# Fitting a minibinder to the methyltransferase RsmD

How can a small protein grip a surface where greasy side chains lie among acidic and basic ones? It must cover the hydrophobic groups without stranding a charge or crowding the backbone. That is the problem at this site on RsmD, a 16S rRNA (guanine(966)-N(2))-methyltransferase from Eubacteriales.

Target sequence: MRIISGKHRGRILRSLDGENTRPTTDRVKESLFDIIQARIQDSDVLDLFAGSGALGIECLSRGANSVVFCDNNKEAVDVINRNLKNIEGNYKIVHSDFKMVLKGDEKYDIIFIDAPYRSPHATDALNIINAYRILKDDGVICYERLFDLAPKIPDGLKIVDTRKYGNTALEFITYDEESSNNG

Starting binder, 73 residues: MPPHYPTTPQEQEAFERYLARLIAARARLEGEPEPVQRFRIRGEIAGIRLALRRNGIDPRLADSIVEALDATQ

The two are predicted to dock like this:
């Protein structure tokens, strides 16, 4: 997988085993960044299940203010470190369970959720982000899931767009905005 | 922390530029019925608000002005 745009455009990133160079993965990344491109400059980004770090590194290349990479897998952390070599920007790599990062005081403009498909981790993450308002008011959650697994979105969040790529879907999730009170 | 008001000529010029862009984007949002396009325009607005903060200006100052302009329409 390569960096699509920005200061480091064209750099090839190392993959994790099982993250092989798949055409669908490249198409997913291209579509994702086409949709969110206006949000990236100066943004605070959380790559909550970072894997190789491809999404967060793209944000650094495009001028994000900061990126936090989280993964509980040591192999992923090692790959992220290798991929970040000579990449400009402010970032932090956190080798921990995702819940520990979400317990912090930091809030984010963009949060990527690409958890293992058969686990409850994505639902748990969405619930925690909603309850503690870890997403900034104008922020977006970019959630990758299996298309046939209907997401459980907590009250307070809403799906604003869904994109299908074979057996996977990208969900774009924001706060359920209220422009006025019920009063 | 109190809001940062634009005090230098550079800050005032940046504020006016980003305010104009914010007004235009909000007008485009109001006239856009397609949900995906509305989401993209909201992304542009979010980016403008980040640019205001980068220039030391509280985006809520711009929000107040736009709301006042809408009230006079």

All the structures and binding effects described here are computed predictions, not measurements. Each design is made from, and compared with, the reference, meaning the best design so far. Mutations are always in the binder, in its second helix unless noted.

## 1. Position 40

Would mutating arginine 40 to methionine, which removes a salt bridge with target Asp34, help or hurt the interaction?

It is predicted to hurt greatly, and the starting design remains the reference. No reliable bound arrangement emerges. Methionine is uncharged, so the lost ion pair may matter in this setting.

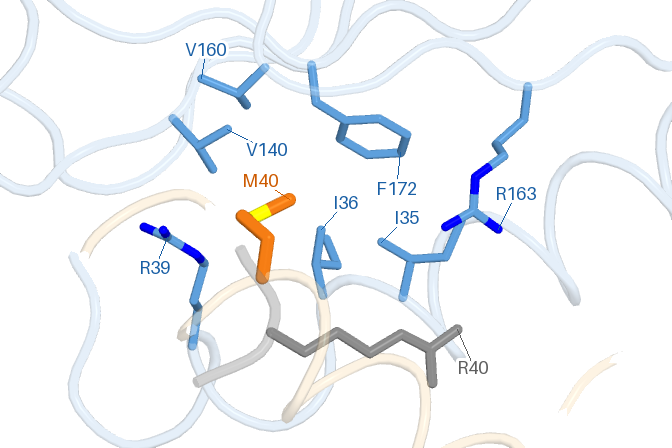
Arginine 40 to methionine, with the old side chain gray, the new one orange, and target residues, including Ile35 and Arg163, blue. In every panel, a dashed line is a polar contact in that particular model; only those that persist from model to model count as bonds in the text.

## 2. Position 54

Arg54 lies against target Asp42 and forms a salt bridge with it. Is arginine 54 to phenylalanine favourable or unfavourable?

Neither; the prediction looks neutral, and the reference stays. The ring rests on target Asp42 and Asn65, perhaps making up in packing what it loses in charge pairing.

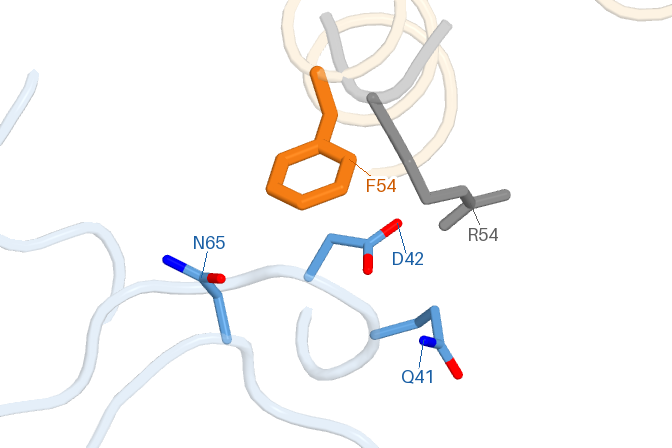
Arginine 54 to phenylalanine, with target Gln41, Asp42 and Asn65.

## 3. Positions 47 and 50

Gly47 grazes target Ala38, while Leu50 packs against target Asp42, Ser43 and Asp109. How do glycine 47 to glutamine and leucine 50 to alanine affect binding strength?

Predicted strength decreases, and the pair is dropped. The model finds no dependable placement. Glutamine may crowd the helix, alanine may leave a gap, or both.

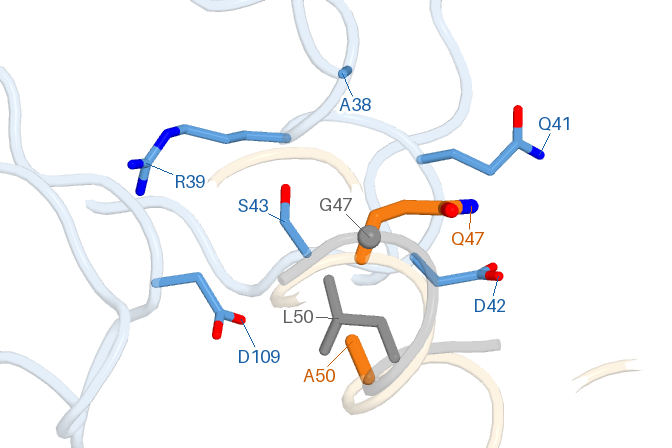
Glycine 47 to glutamine and leucine 50 to alanine, with target Ala38, Asp42, Ser43 and Asp109.

## 4. Positions 39 and 44

Phe39 covers target Ile35, Val140, Val160 and Phe172, and Glu44 leans on target Ala38. Would phenylalanine 39 to tyrosine with glutamate 44 to tyrosine help or hurt?

They are predicted to hurt badly and are discarded. The binder's position becomes uncertain. A hydroxyl could be costly in that hydrophobic patch, although the bulkier residue at 44 could equally be responsible.

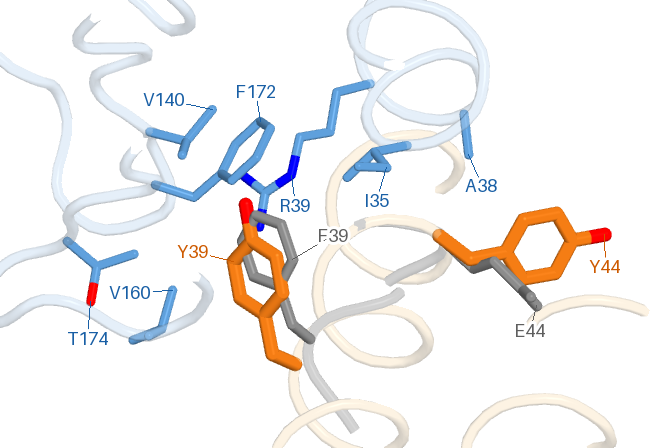
Phenylalanine 39 and glutamate 44 to tyrosine, with target Ile35, Ala38, Val140, Val160 and Phe172.

## 5. Position 35

Pro35, near the start of the helix, makes no lasting target contact. Is proline 35 to glutamate favourable or unfavourable?

It is strongly favourable in the prediction, and this design becomes the reference. Glu35 only brushes target Val160, too little to explain the gain. Removing the rigid proline ring may let the helix settle differently.

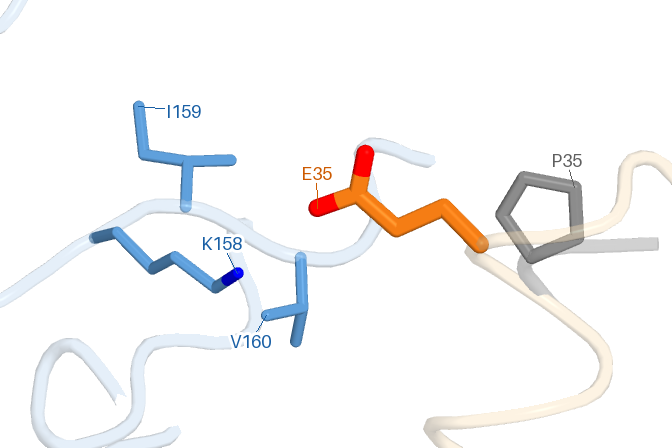
Proline 35 to glutamate, with target Lys158, Ile159 and Val160.

## 6. Positions 30 and 50

Glu30, in a loop, has no persistent target contact; Leu50 sits against target Asp42, Ser43 and Asp109. What is the impact of glutamate 30 to arginine with leucine 50 to arginine?

Predicted binding strength falls steeply, so neither is kept. Arg30 stays clear of the target. Arg50 forms a salt bridge with target Asp109 and hydrogen bonds to the backbone of target Arg39 and Gln41. Meanwhile, binder Phe39 trades contact with target Asp161 for target Arg39. The helix may have shifted, and the new polar bonds may not repay the cost of shedding water.

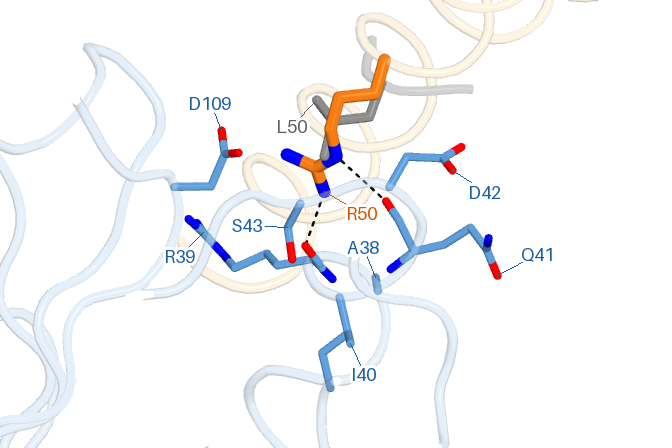
Leucine 50 to arginine, with target Arg39, Gln41, Asp42, Ser43 and Asp109.

## 7. Position 40

In the current reference, Arg40 lies against target Ile35 and near the positive charge of target Arg163. Would arginine 40 to methionine help or hurt here?

Neither, really, according to the prediction, and arginine stays. Met40 keeps the Ile35 contact. Unlike the starting design, this reference shows no salt bridge to target Asp34 to lose, which may explain the contrast with design 1.

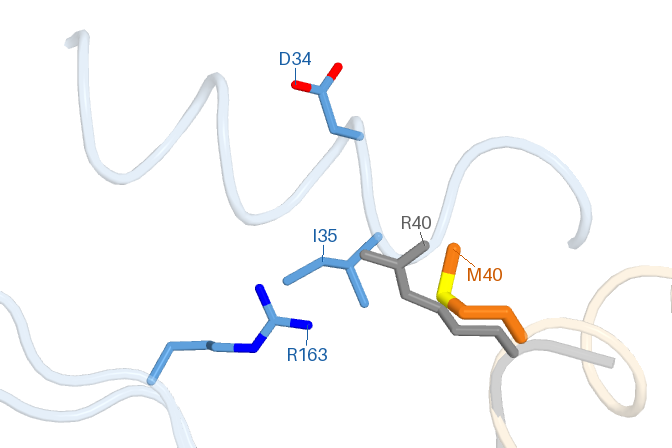
Arginine 40 to methionine, with target Asp34, Ile35 and Arg163.

## 8. Positions 47 and 54

Gly47 skims target Ala38, and Arg54 pairs with target Asp42. Is glycine 47 to glutamate with arginine 54 to aspartate favourable or unfavourable?

The pair is predicted to be very unfavourable and is set aside. No trustworthy complex results. Asp54 would face a like charge, and Glu47 would add bulk where room may be scarce; either could contribute.

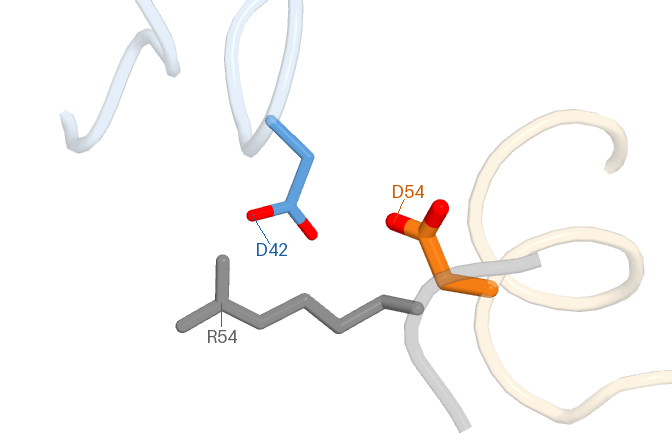
Arginine 54 to aspartate, laid onto the reference's pose, with target Asp42.

## 9. Position 40

Arg40 rests on target Ile35, close to target Arg163. How does arginine 40 to isoleucine affect binding strength?

Computed strength decreases, and the reference holds. Ile40 hardly reaches Ile35. Since methionine is tolerated in this same reference, a long, flexible chain probably fits better than a short, branched one.

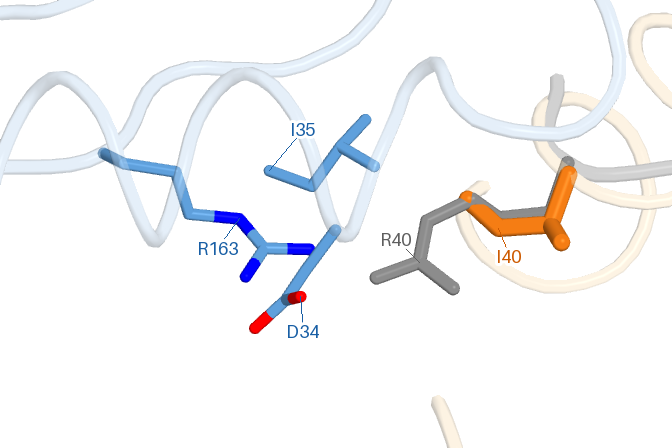
Arginine 40 to isoleucine, with target Asp34, Ile35 and Arg163.

## 10. Position 44

Glu44 packs against target Ala38 from the middle of the helix. Would glutamate 44 to proline help or hurt?

It is expected to hurt severely and is not retained. Pro44 still touches Ala38, so the contacts do not explain the loss. Proline lacks a backbone NH for helical hydrogen bonding and probably distorts the helix.

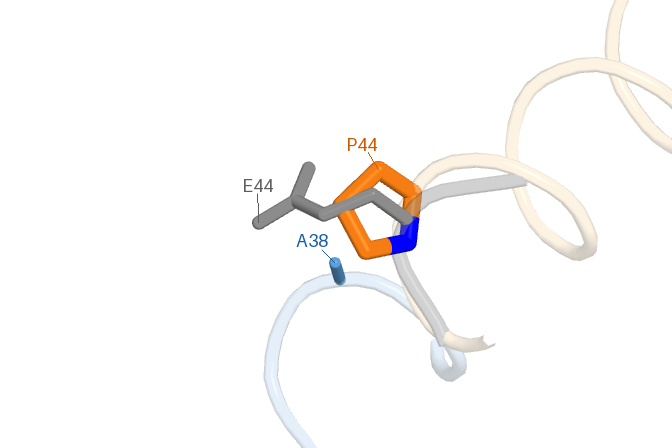
Glutamate 44 to proline, with target Ala38.

## 11. Positions 35 and 50

Glu35 brushes target Val160, and Leu50 spans target Asp42, Ser43 and Asp109. Is glutamate 35 to valine with leucine 50 to methionine favourable or unfavourable?

The prediction is highly unfavourable, leaving the reference unchanged. Val35 has no consistent target contact, and Met50 retains only Asp42. Thinner packing may be the cause, or valine's weak preference for helices.

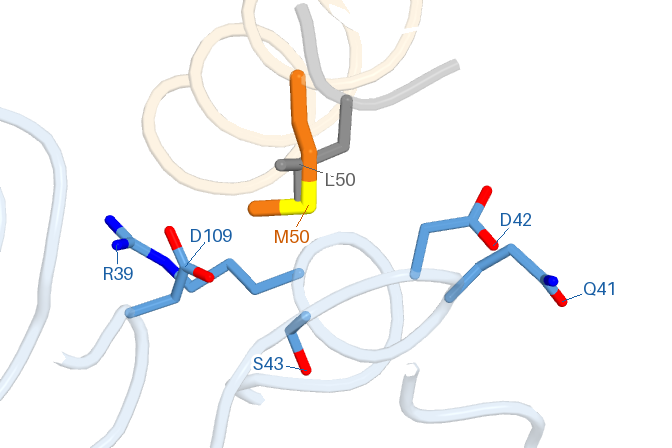
Leucine 50 to methionine, with target Asp42, Ser43 and Asp109.

## 12. Position 47

Gly47 makes a glancing contact with target Ala38. What does glycine 47 to alanine do to binding strength?

Modelled strength drops sharply, so glycine stays. Ala47 touches Ala38 just as lightly, and the contacts reveal no cause. Even a methyl group may prevent close approach, which would also fit designs 3 and 8.

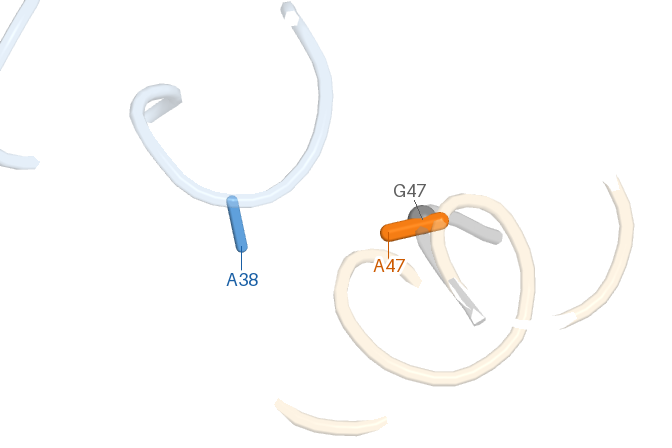
Glycine 47 to alanine, with target Ala38.

## 13. Positions 35 and 39

Glu35 grazes target Val160, while Phe39 contacts target Ile35, Val140, Val160, Asp161 and Phe172. Would glutamate 35 to lysine with phenylalanine 39 to valine help or hurt?

They are predicted to hurt greatly and are dropped. Lys35 lightly touches Val160 and Asp161, and Val39 keeps only Asp161. Uncovering the hydrophobic patch is the likelier cause, though the mutations are not separated.

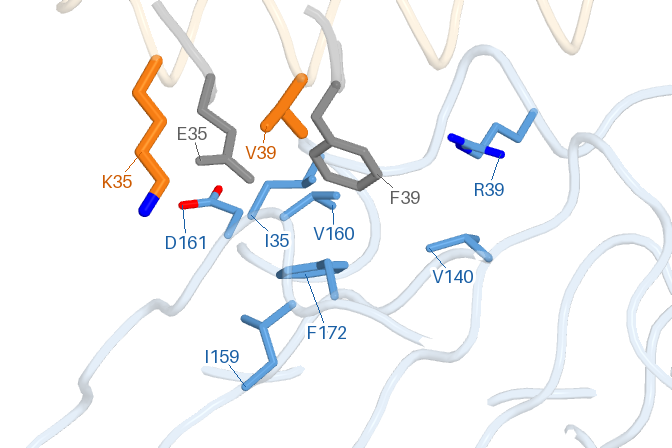
Glutamate 35 to lysine and phenylalanine 39 to valine, with target Ile35, Val140, Val160, Asp161 and Phe172.

## 14. Positions 35 and 54

Glu35 just reaches target Val160, and Arg54 forms a salt bridge with target Asp42. Is glutamate 35 to arginine with arginine 54 to lysine favourable or unfavourable?

It is predicted to be favourable, and both mutations enter the reference. Lys54 preserves the packing and salt bridge, while Arg35 brushes target Val160 and Asp161. A positive charge near Asp161 may help, but neither mutation can be credited alone.

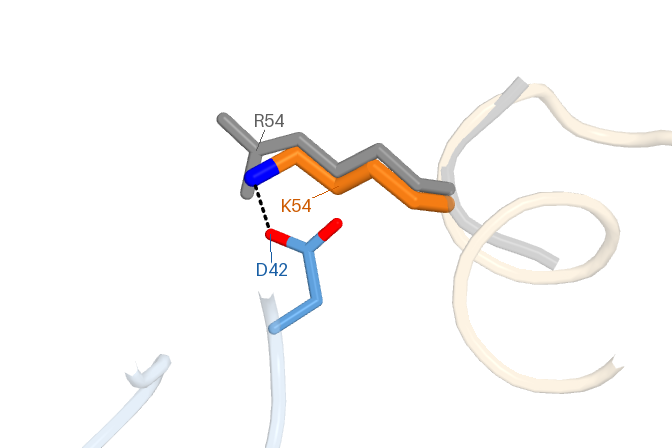
Arginine 54 to lysine, with target Asp42.

## 15. Positions 40 and 42

Arg40 now makes a salt bridge and a backbone hydrogen bond with target Asp34, besides touching target Ile35. Arg42 hydrogen bonds to target Thr174, near target Lys158. How do arginine 40 to methionine and arginine 42 to aspartate affect binding strength?

Predicted strength decreases greatly, and both arginines stay. Met40 keeps only Ile35, and Asp42 of the binder scarcely touches target Arg39. Binder Tyr5 gains a hydrogen bond to target Gln41. That gain, plus relief from nearby like charges, apparently cannot replace the lost bonds.

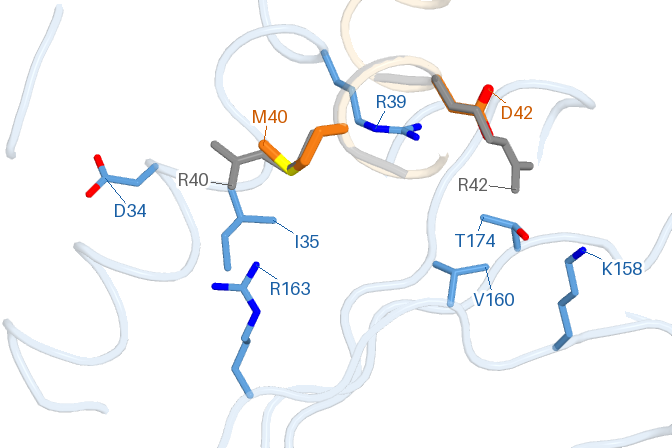
Arginine 40 to methionine and arginine 42 to aspartate, with target Asp34, Ile35, Arg39, Lys158 and Thr174.

## 16. Positions 39 and 40

Phe39 covers the hydrophobic patch, and Arg40 engages target Asp34 and Ile35. Would phenylalanine 39 to tryptophan with arginine 40 to valine help or hurt?

They are predicted to hurt badly and are not adopted. Trp39 keeps target Ile35, Val160 and Asp161 but loses Val140 and Phe172, while Val40 makes no stable target contact. The larger ring may seat poorly, and valine seems too short.

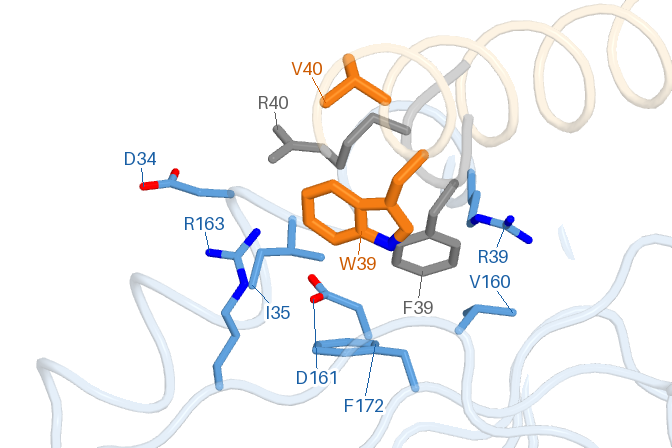
Phenylalanine 39 to tryptophan and arginine 40 to valine, with target Asp34, Ile35, Val160 and Phe172.

## What this target wants from a binder

The best design overall is design 14, which differs from the start by proline 35 to arginine and arginine 54 to lysine. It is predicted to bind far better than the start, with a confidently modelled interface.

Final binder: MPPHYPTTPQEQEAFERYLARLIAARARLEGEPERVQRFRIRGEIAGIRLALRKNGIDPRLADSIVEALDATQ

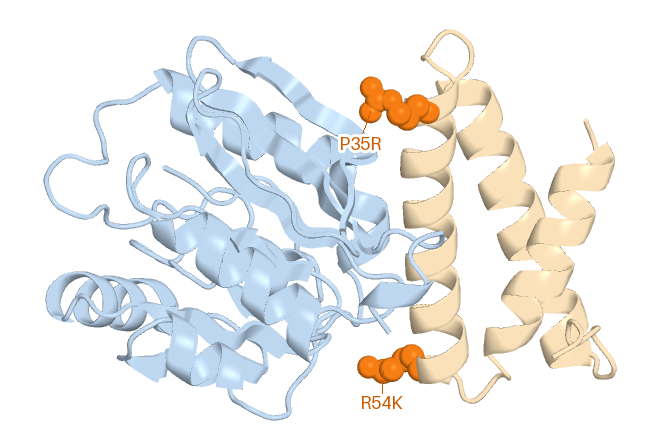
The final complex, with the target pale blue, the binder pale orange, and side chains that differ from the start as orange spheres.

The predictions favour one helix combining hydrophobic packing with well-placed positive charges. They favour phenylalanine at 39 against target Ile35, Val140, Val160 and Phe172, and leucine at 50 against target Asp42, Ser43 and Asp109, although replacements at both were only tested alongside other mutations.

The modelled polar links join binder Arg40 to target Asp34, Arg42 to target Thr174, the untested Arg49 to target Asp138, and Lys54 to target Asp42. Position 40 appears to need length, and also charge when it reaches Asp34. Position 54 is more forgiving, tolerating phenylalanine in the starting design. At 35, long, charged side chains appear in both predicted improvements.

The predictions argue against anything larger than glycine at 47 and proline at 35 or 44. They also disfavour short, branched residues at 40 and, less certainly, an acid at 54 facing target Asp42.